A binder for this site has to solve two chemical problems at once. The target, an acyl-CoA thioesterase from an unclassified Enterovirga, offers the edge of a β-strand, whose backbone needs hydrogen-bond partners in the right register. Beside it lies a helical surface of mixed polar and nonpolar character, which side chains have to cover.

Target: MNGHVNNAVFAAMAESGRVNLFRTRLGDDERGETFWVIAKLTIEFKSELYYPGRVRTGTWIRHLGRSSLGLAQIIERDDGGVAATAEAVCVQMSRATRRPEPFSDARRRLANELLRSDPST

Starting binder, an 83-residue minibinder: QIVWEELEIYKIIVLVKGYEEPRKKGESDRKLALRAAKELFKKIAEEEGLEPALPVTIKEIDDDDDGKKDTAVVTQIFRRKKQ

Computed backbone of the complex, before any changes:
């Protein structure tokens, strides 16, 4: 056993999941005119991981703002148990101005397609 | 709606003994250890398909009480995305 996974590593796993969502679902491009910053990240540690850590991260959109996304995440071990959960607020930034930039119509549509209706039930 | 990504996380520790590595002019033991370890981490990452997940950390230790701290414990956390 190579020791337990510490808190900073959970943050890195959560980040990987968010970047994956941006790139695969929101048309994000490293060479694009925008980049993302985190305004808020909360992680709840549910159980320990040990090295090597096999996990999957699940990420979904909770809120869609003008230039921001509210995201929720889950980090699951390969046995199905929950290692951690996370909530994040990410802000789209312009590379040119380095200020928040509203989502394009195209990105807003992509985000809306991922956004489940707020559970009114 | 949930976007899933599979990951593997590894912790790799390299012990660097300064007398085993060529030293650059003016290079401290700490800098030498970091440089040597980072070179090995790059090789491991390339061979195993790994990416750094966090900055490298280093701790210098004295393997015996009579000597200088001549061993550095350099740690790199890696991730690998499943194909």
């Amino acid at each position: 056993m190579n020791g337990h996974v510490n808190n900073a590593v959970f943050a890195a796993m959560a980040e990987s999941g968010r970047v994956n969502l941006f790139r695969t679902r929101l048309g994000d491009d490293e060479r694009g005119e925008t980049f993302w910053v985190i305004a808020k990240l909360t992680i709840e540690f549910k159980s320990e991981l040990y090295y090597p850590g096999r996990v999957r991260t699940g990420t979904w959109i909770r809120h869609l703002g003008r230039s921001s996304l509210g995201l929720a995440q889950i980090i699951e071990r390969d046995d199905g148990g929950v290692a951690a959960t996370a909530e994040a607020v990410c802000v789209q930034m312009s590379r040119a101005t380095r200020r928040p930039e509203p989502f394009s119509d195209a990105r807003r549509r992509l985000a809306n397609e991922l956004l489940r209706s707020d559970p009114s039930t | 709606q949930i976007v899933w990504e599979e990951l593997e996380i590894y912790k790799i520790i390299v012990l660097v003994k300064g007398y085993e590595e060529p030293r650059k002019k003016g290079e401290s033991d700490r800098k030498l250890a970091l440089r040597a370890a980072k070179e090995l981490f790059k090789k491991i990452a390339e061979e195993e398909g790994l990416e750094p997940a966090l900055p490298v950390t280093i701790k210098e230790i004295d393997d015996d009480d009579d000597g200088k701290k001549d061993t550095a414990v350099v740690t790199q956390i890696f991730r690998r995305k499943k194909q």

All structures and outcomes here come from computational prediction, and real binding may differ.

The binder's first strand pairs with that edge: V3, E5, L7 and I9 make backbone hydrogen bonds to target T59, T57, V55 and G53, respectively. Their side chains point mostly toward the target's helices, while binder W4 lies on the other face, across target R56, T57, G58, I74 and E76. Each mutant is made from the best design so far, the incumbent, and its changes are kept only if it takes that place.

## Mutant 1: I2V, E8T, Y10A

Binder I2 rests on target G58 and W60, E8 forms a salt bridge with target R54, and Y10 lies against target P52. Evaluating I2V, E8T and Y10A together suggests poorer binding. The complex has no reliable pose. All three side chains shrink, so lost packing is plausible, but no single change can be blamed.

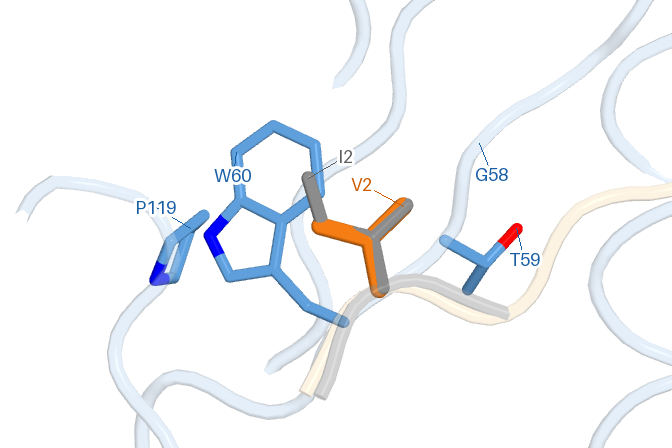
Binder change I2V near target G58, T59 and W60, with the old side chain gray, the new one orange and target residues blue. Each close-up shows one of several predicted models, with close polar atoms joined by dashes; the discussion ignores those that don't recur across predictions.

## Mutant 2: E6A, E8Q, A53G

Binder E6 grazes target V55 and R56, E8 pairs with target R54, and A53 brushes target A12. With E6A, E8Q and A53G, the binder is predicted to bind less readily. Its placement is uncertain. Removing acidic groups beside target arginines may cost something, as may a more flexible loop.

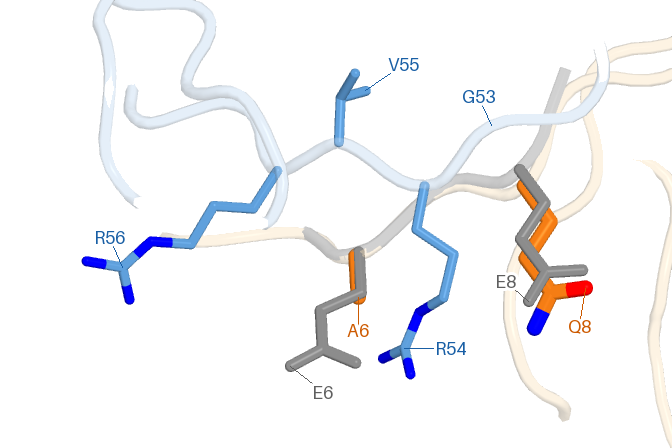
Binder changes E8Q and E6A beside target G53, R54, V55 and R56.

## Mutant 3: Y10K

The ring of binder Y10 sits on target P52. In the Y10K variant, the predicted hold on the target is about unchanged. The lysine only skims target Y51, and neighbouring contacts shift. The ring seems dispensable, but with no gain the starting design stays.

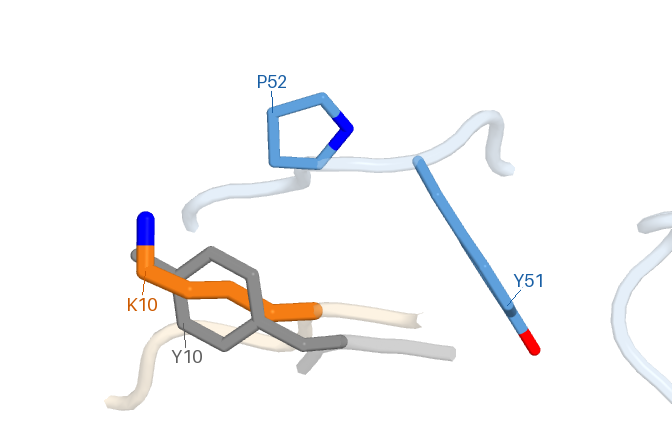
Binder change Y10K beside target Y51 and P52.

## Mutant 4: E5N, E8V, A53K

Binder E5 packs against target S16 and N20 and hydrogen-bonds to S16 and the G17 backbone. Binder E8 meets target R54, and A53 is just within reach of target A12. Relative to the incumbent, E5N, E8V and A53K weaken the predicted association. No dependable pose emerges. Asparagine may be too short and polar to cover the helix, though the lysine could also contribute.

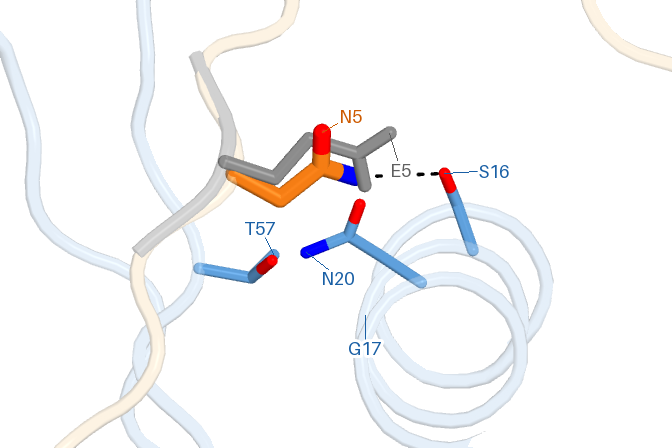
Binder change E5N among target S16, G17, N20 and T57.

## Mutant 5: I9F

Binder I9 nestles against target M13 and Y51. Introduced into the binder, I9F gives a predicted affinity that is roughly conserved. Phenylalanine keeps those partners and the backbone bond to target G53. This nonpolar patch apparently accepts a ring without rewarding it, and isoleucine stays.

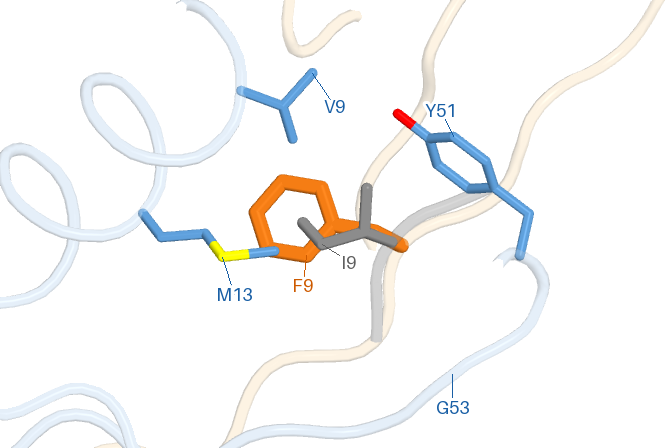
Binder change I9F with target V9, M13, Y51 and G53.

## Mutant 6: I9H, I77R

Binder I9 touches target M13 and Y51, and binder I77, from another strand, touches target V9 and Y51. I9H and I77R, applied together, yield a far looser binder in the prediction. The complex is left without a credible arrangement. Since phenylalanine fits at position 9, ring size is an unlikely culprit; burying polar or charged groups in this patch is the likelier cost.

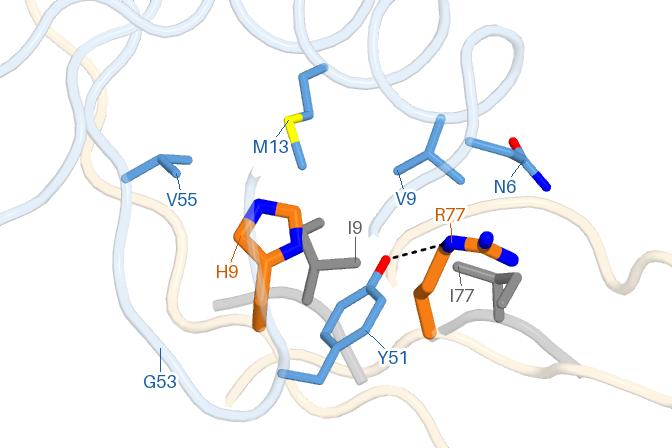
Binder changes I9H and I77R near target V9, M13, Y51 and V55.

## Mutant 7: I2Y, E6D, K11L

Binder I2 covers target G58 and W60, E6 lightly meets target V55 and R56, and K11 leans on target Y51. Modelling I2Y, E6D and K11L suggests poorer binding. There is no trustworthy pose to explain it. Aspartate is a poor strand former and tyrosine may crowd target W60, but both ideas are conjecture.

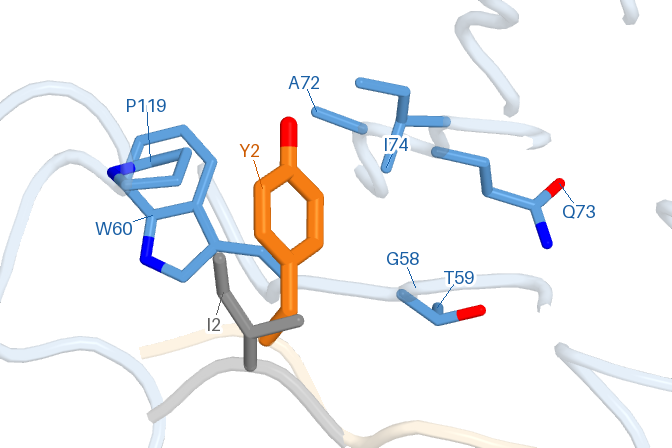
Binder change I2Y near target G58, W60 and I74.

## Mutant 8: E8G, K11R

Binder E8 lies along target R54, and K11 along target Y51. Carrying E8G and K11R, the binder is expected to bind far less readily. The prediction cannot place it with confidence. Arginine is a conservative replacement, so suspicion falls on glycine, which could loosen the very strand that pairs with the target.

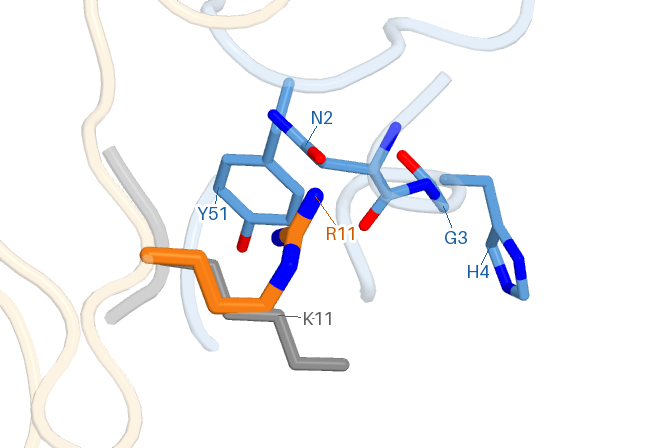
Binder change K11R, laid onto the earlier design's pose, near target N2, H4 and Y51.

## Mutant 9: E8I

Binder E8 both packs against target R54 and pairs with its charge. In the E8I variant, the modelled hold is essentially unchanged, and the incumbent stays. Isoleucine still lies against the arginine, while binder I77 shifts from target Y51 toward A12 and M13. The salt bridge is evidently expendable, perhaps because a β-branched residue compensates by favoring the strand.

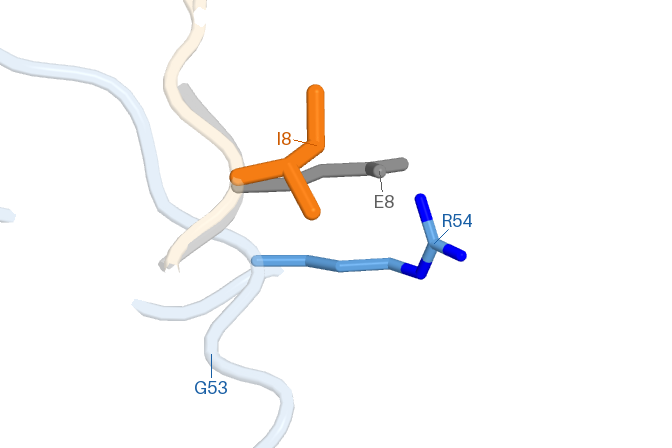
Binder change E8I beside target G53 and R54.

## Mutant 10: L7V, E8L

Binder L7 reaches target M13 and S16, next to the bridge between binder E8 and target R54. Relative to the incumbent, L7V with E8L weakens the computed association. The pose becomes doubtful. Position 8 has just tolerated a similar hydrocarbon, so I suspect valine falls short of the helix, although the changes are not separated.

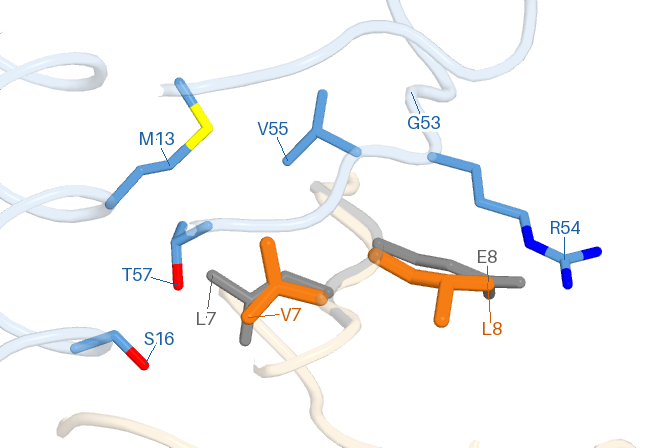
Binder changes L7V and E8L with target M13, S16, R54 and V55.

## Mutant 11: I2F, I9P

Binder I2 contacts target G58 and W60, while I9 contacts target M13 and Y51 and bonds to the G53 backbone. Introduced together, I2F and I9P give a predicted affinity that is severely compromised. No convincing complex forms. Proline lacks an amide hydrogen and distorts strands, so it probably disrupts the pairing, whatever the phenylalanine does.

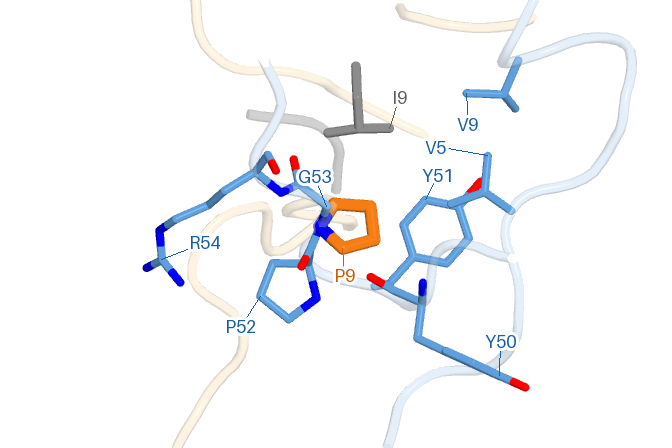
Binder change I9P, laid onto the earlier design's pose, near target Y51, P52 and G53.

## Mutant 12: K11R, A53Q

Binder K11 rests on target Y51, and A53 hardly reaches target A12. K11R and A53Q yield a binder predicted to be about equivalent to the incumbent, so neither is kept. Arginine holds on to target Y51, and glutamine settles against target A12. The tolerance of K11R here strengthens the case against glycine in mutant 8.

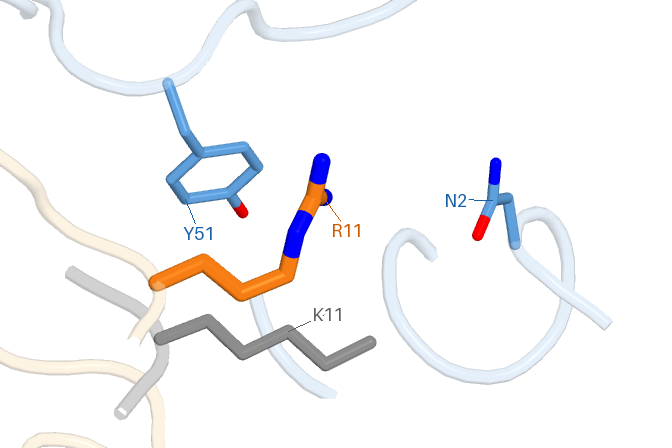
Binder change K11R beside target N2 and Y51.

## Mutant 13: E5L, L7F, T75V

Binder E5 hydrogen-bonds to target S16 and G17, L7 lies on target M13 and S16, and T75 has no steady partner. Evaluating E5L, L7F and T75V suggests better binding, and this becomes the incumbent.

Leucine gives up the side-chain hydrogen bonds but still covers target S16 and N20. Phenylalanine sits on target M13 and S16, the backbone pairing survives, and the new valine meets target V5, V9 and Y51. Binder E6 also closes onto target R56, and I9 onto target L49. A broader nonpolar face, cheaper to strip of water, probably explains the gain, but the credit belongs to the set.

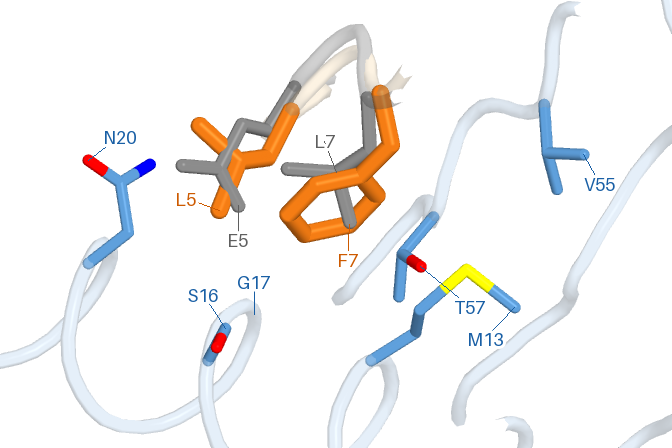
Binder changes E5L and L7F against target M13, S16, G17 and N20.

## Mutant 14: Q1N, L5I, F7L

Binder Q1 makes a backbone hydrogen bond with target L114, L5 covers target S16 and N20, and F7 covers target M13 and S16. With Q1N, L5I and F7L, the binder is predicted to bind less readily. Asparagine loses that bond and isoleucine loses target S16. Leucine keeps the ring's partners and adds target V55, but binder V75 leaves target Y51. The face seems to seat less well, with no one change clearly responsible.

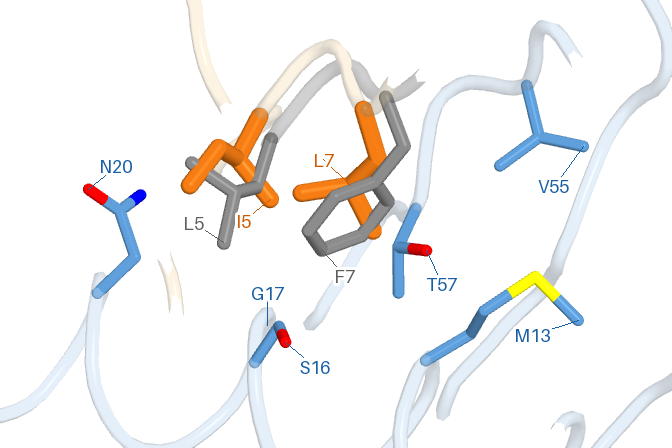
Binder changes F7L and L5I near target M13, S16, N20 and V55.

## Mutant 15: E6L, F7W

Binder E6 lies against target R56, and F7 against target M13 and S16. In the E6L and F7W variant, the expected hold is much weaker. The binder finds no well-defined position. Tryptophan may overfill the space by the helix, or the target arginine may miss its acidic neighbour.

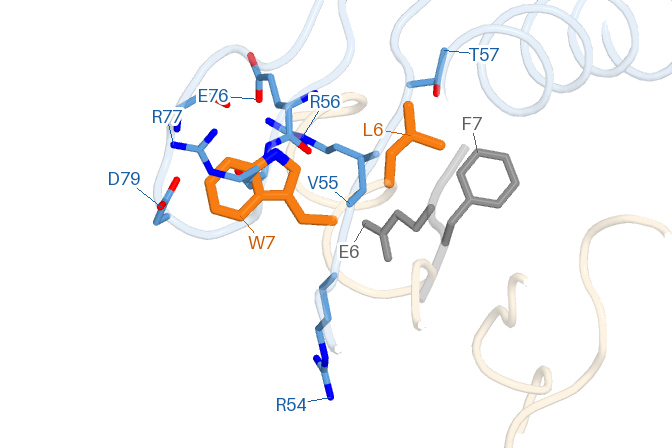
Binder changes F7W and E6L, laid onto the earlier design's pose, near target V55, R56 and E76.

## Mutant 16: F7I

Binder F7 spans target M13 and S16. Relative to the incumbent, F7I weakens the predicted association. Isoleucine touches target M13 and V55 but no longer S16, and binder I9 loses target L49 and V55. This single change suggests that phenylalanine fills the space better than a smaller, branched side chain, consistent with mutants 10 and 14.

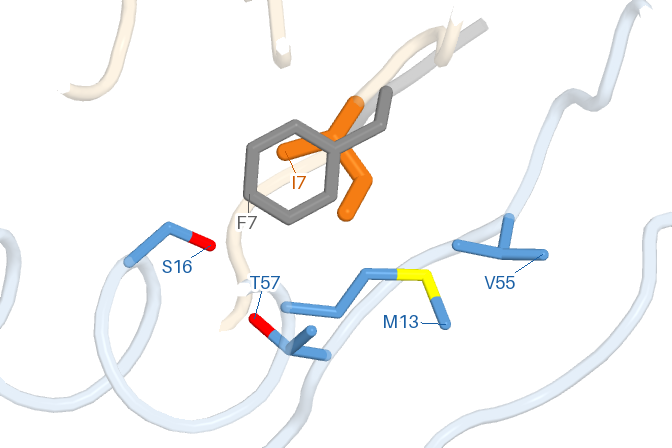
Binder change F7I with target M13, S16, V55 and T57.

## Mutant 17: E8V

Binder E8 still forms its salt bridge with target R54. Introduced alone, E8V gives a predicted affinity that is improved, making a new incumbent. Valine only brushes target G53 and R54, so contacts do not explain the gain. Its preference for strands may help, though isoleucine was neutral and threonine accompanied a loss in the earlier background. Mutant 4 also carried E8V, which points to its companion changes, or that background, as the trouble there.

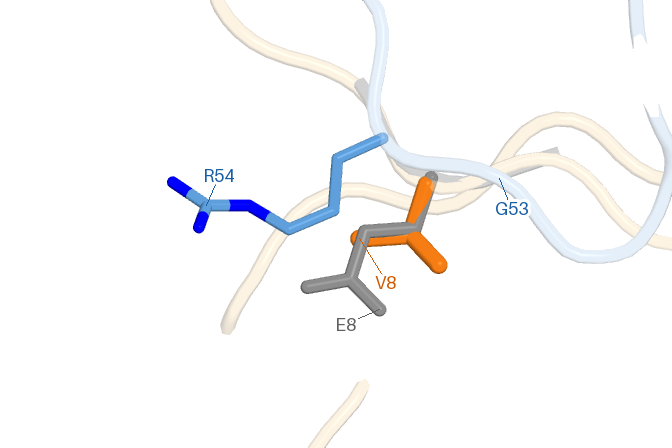
Binder change E8V beside target G53 and R54.

## Mutant 18: T57V, K69T

The binder's own T57 grazes target A8, and its K69 makes no lasting contact. T57V and K69T, applied together, yield a tighter binder in the model, and both carry forward. Valine now packs against target V9, while the new threonine stays out of contact. Replacing a hydroxyl with a methyl beside a nonpolar helix is the likelier cause, though an indirect effect of K69T cannot be excluded.

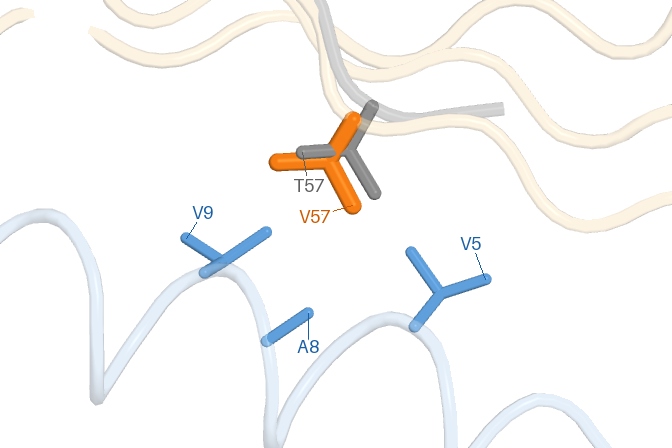
Binder change T57V near target V5, A8 and V9.

## Mutant 19: V73I

Binder V73 touches target V5. Modelling V73I suggests essentially unchanged binding. Isoleucine keeps the same partner and finds no other, so the extra carbon seems to add nothing, and valine stays.

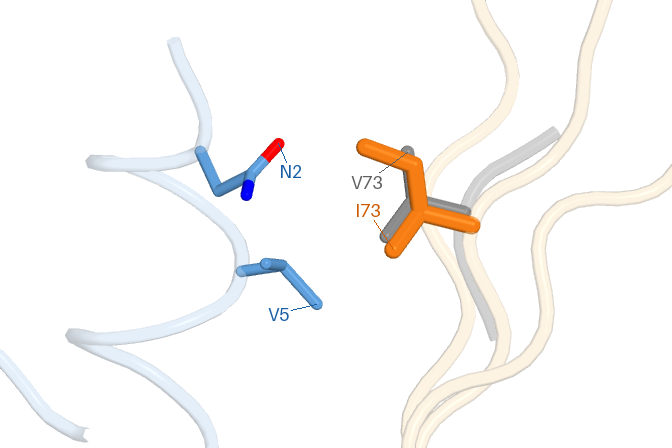
Binder change V73I beside target N2 and V5.

## What the target wants

The best design is mutant 18, carrying E5L, L7F, E8V, T57V, K69T and T75V, and it is predicted to bind far better than the start, with a confidently modelled interface.

Final binder: QIVWLEFVIYKIIVLVKGYEEPRKKGESDRKLALRAAKELFKKIAEEEGLEPALPVVIKEIDDDDDGKTDTAVVVQIFRRKKQ

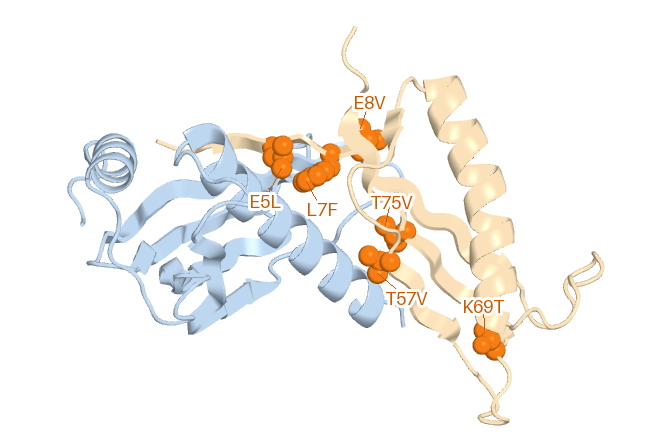
The final complex, with the target pale blue, the binder pale orange and side chains that differ from the start as orange spheres.

The predictions favor an unbroken binder strand, paired through positions 3, 5, 7 and 9 with target T59, T57, V55 and G53. Its helix-facing side does best when nonpolar: valine at 3 on target L21 and R25, leucine at 5 on target S16 and N20, phenylalanine at 7 on target M13, and isoleucine or phenylalanine at 9 by target Y51. Binder valines at 57, 73 and 75, with I77, extend that cover over target V5 and V9.

On the other face, valine at binder position 8 is favored over the salt bridge. Binder W4 is extensively packed but untested, and I2 and E6 are worth keeping provisionally, since they were altered only in combinations that lost ground. Binder positions 10 and 11 tolerate lysine and arginine, respectively.

The predictions disfavor isoleucine at binder position 7. On evidence from combined changes, they also argue against other smaller residues or tryptophan there, glycine or proline within the pairing strand, and polar or charged groups at binder positions 9 and 77.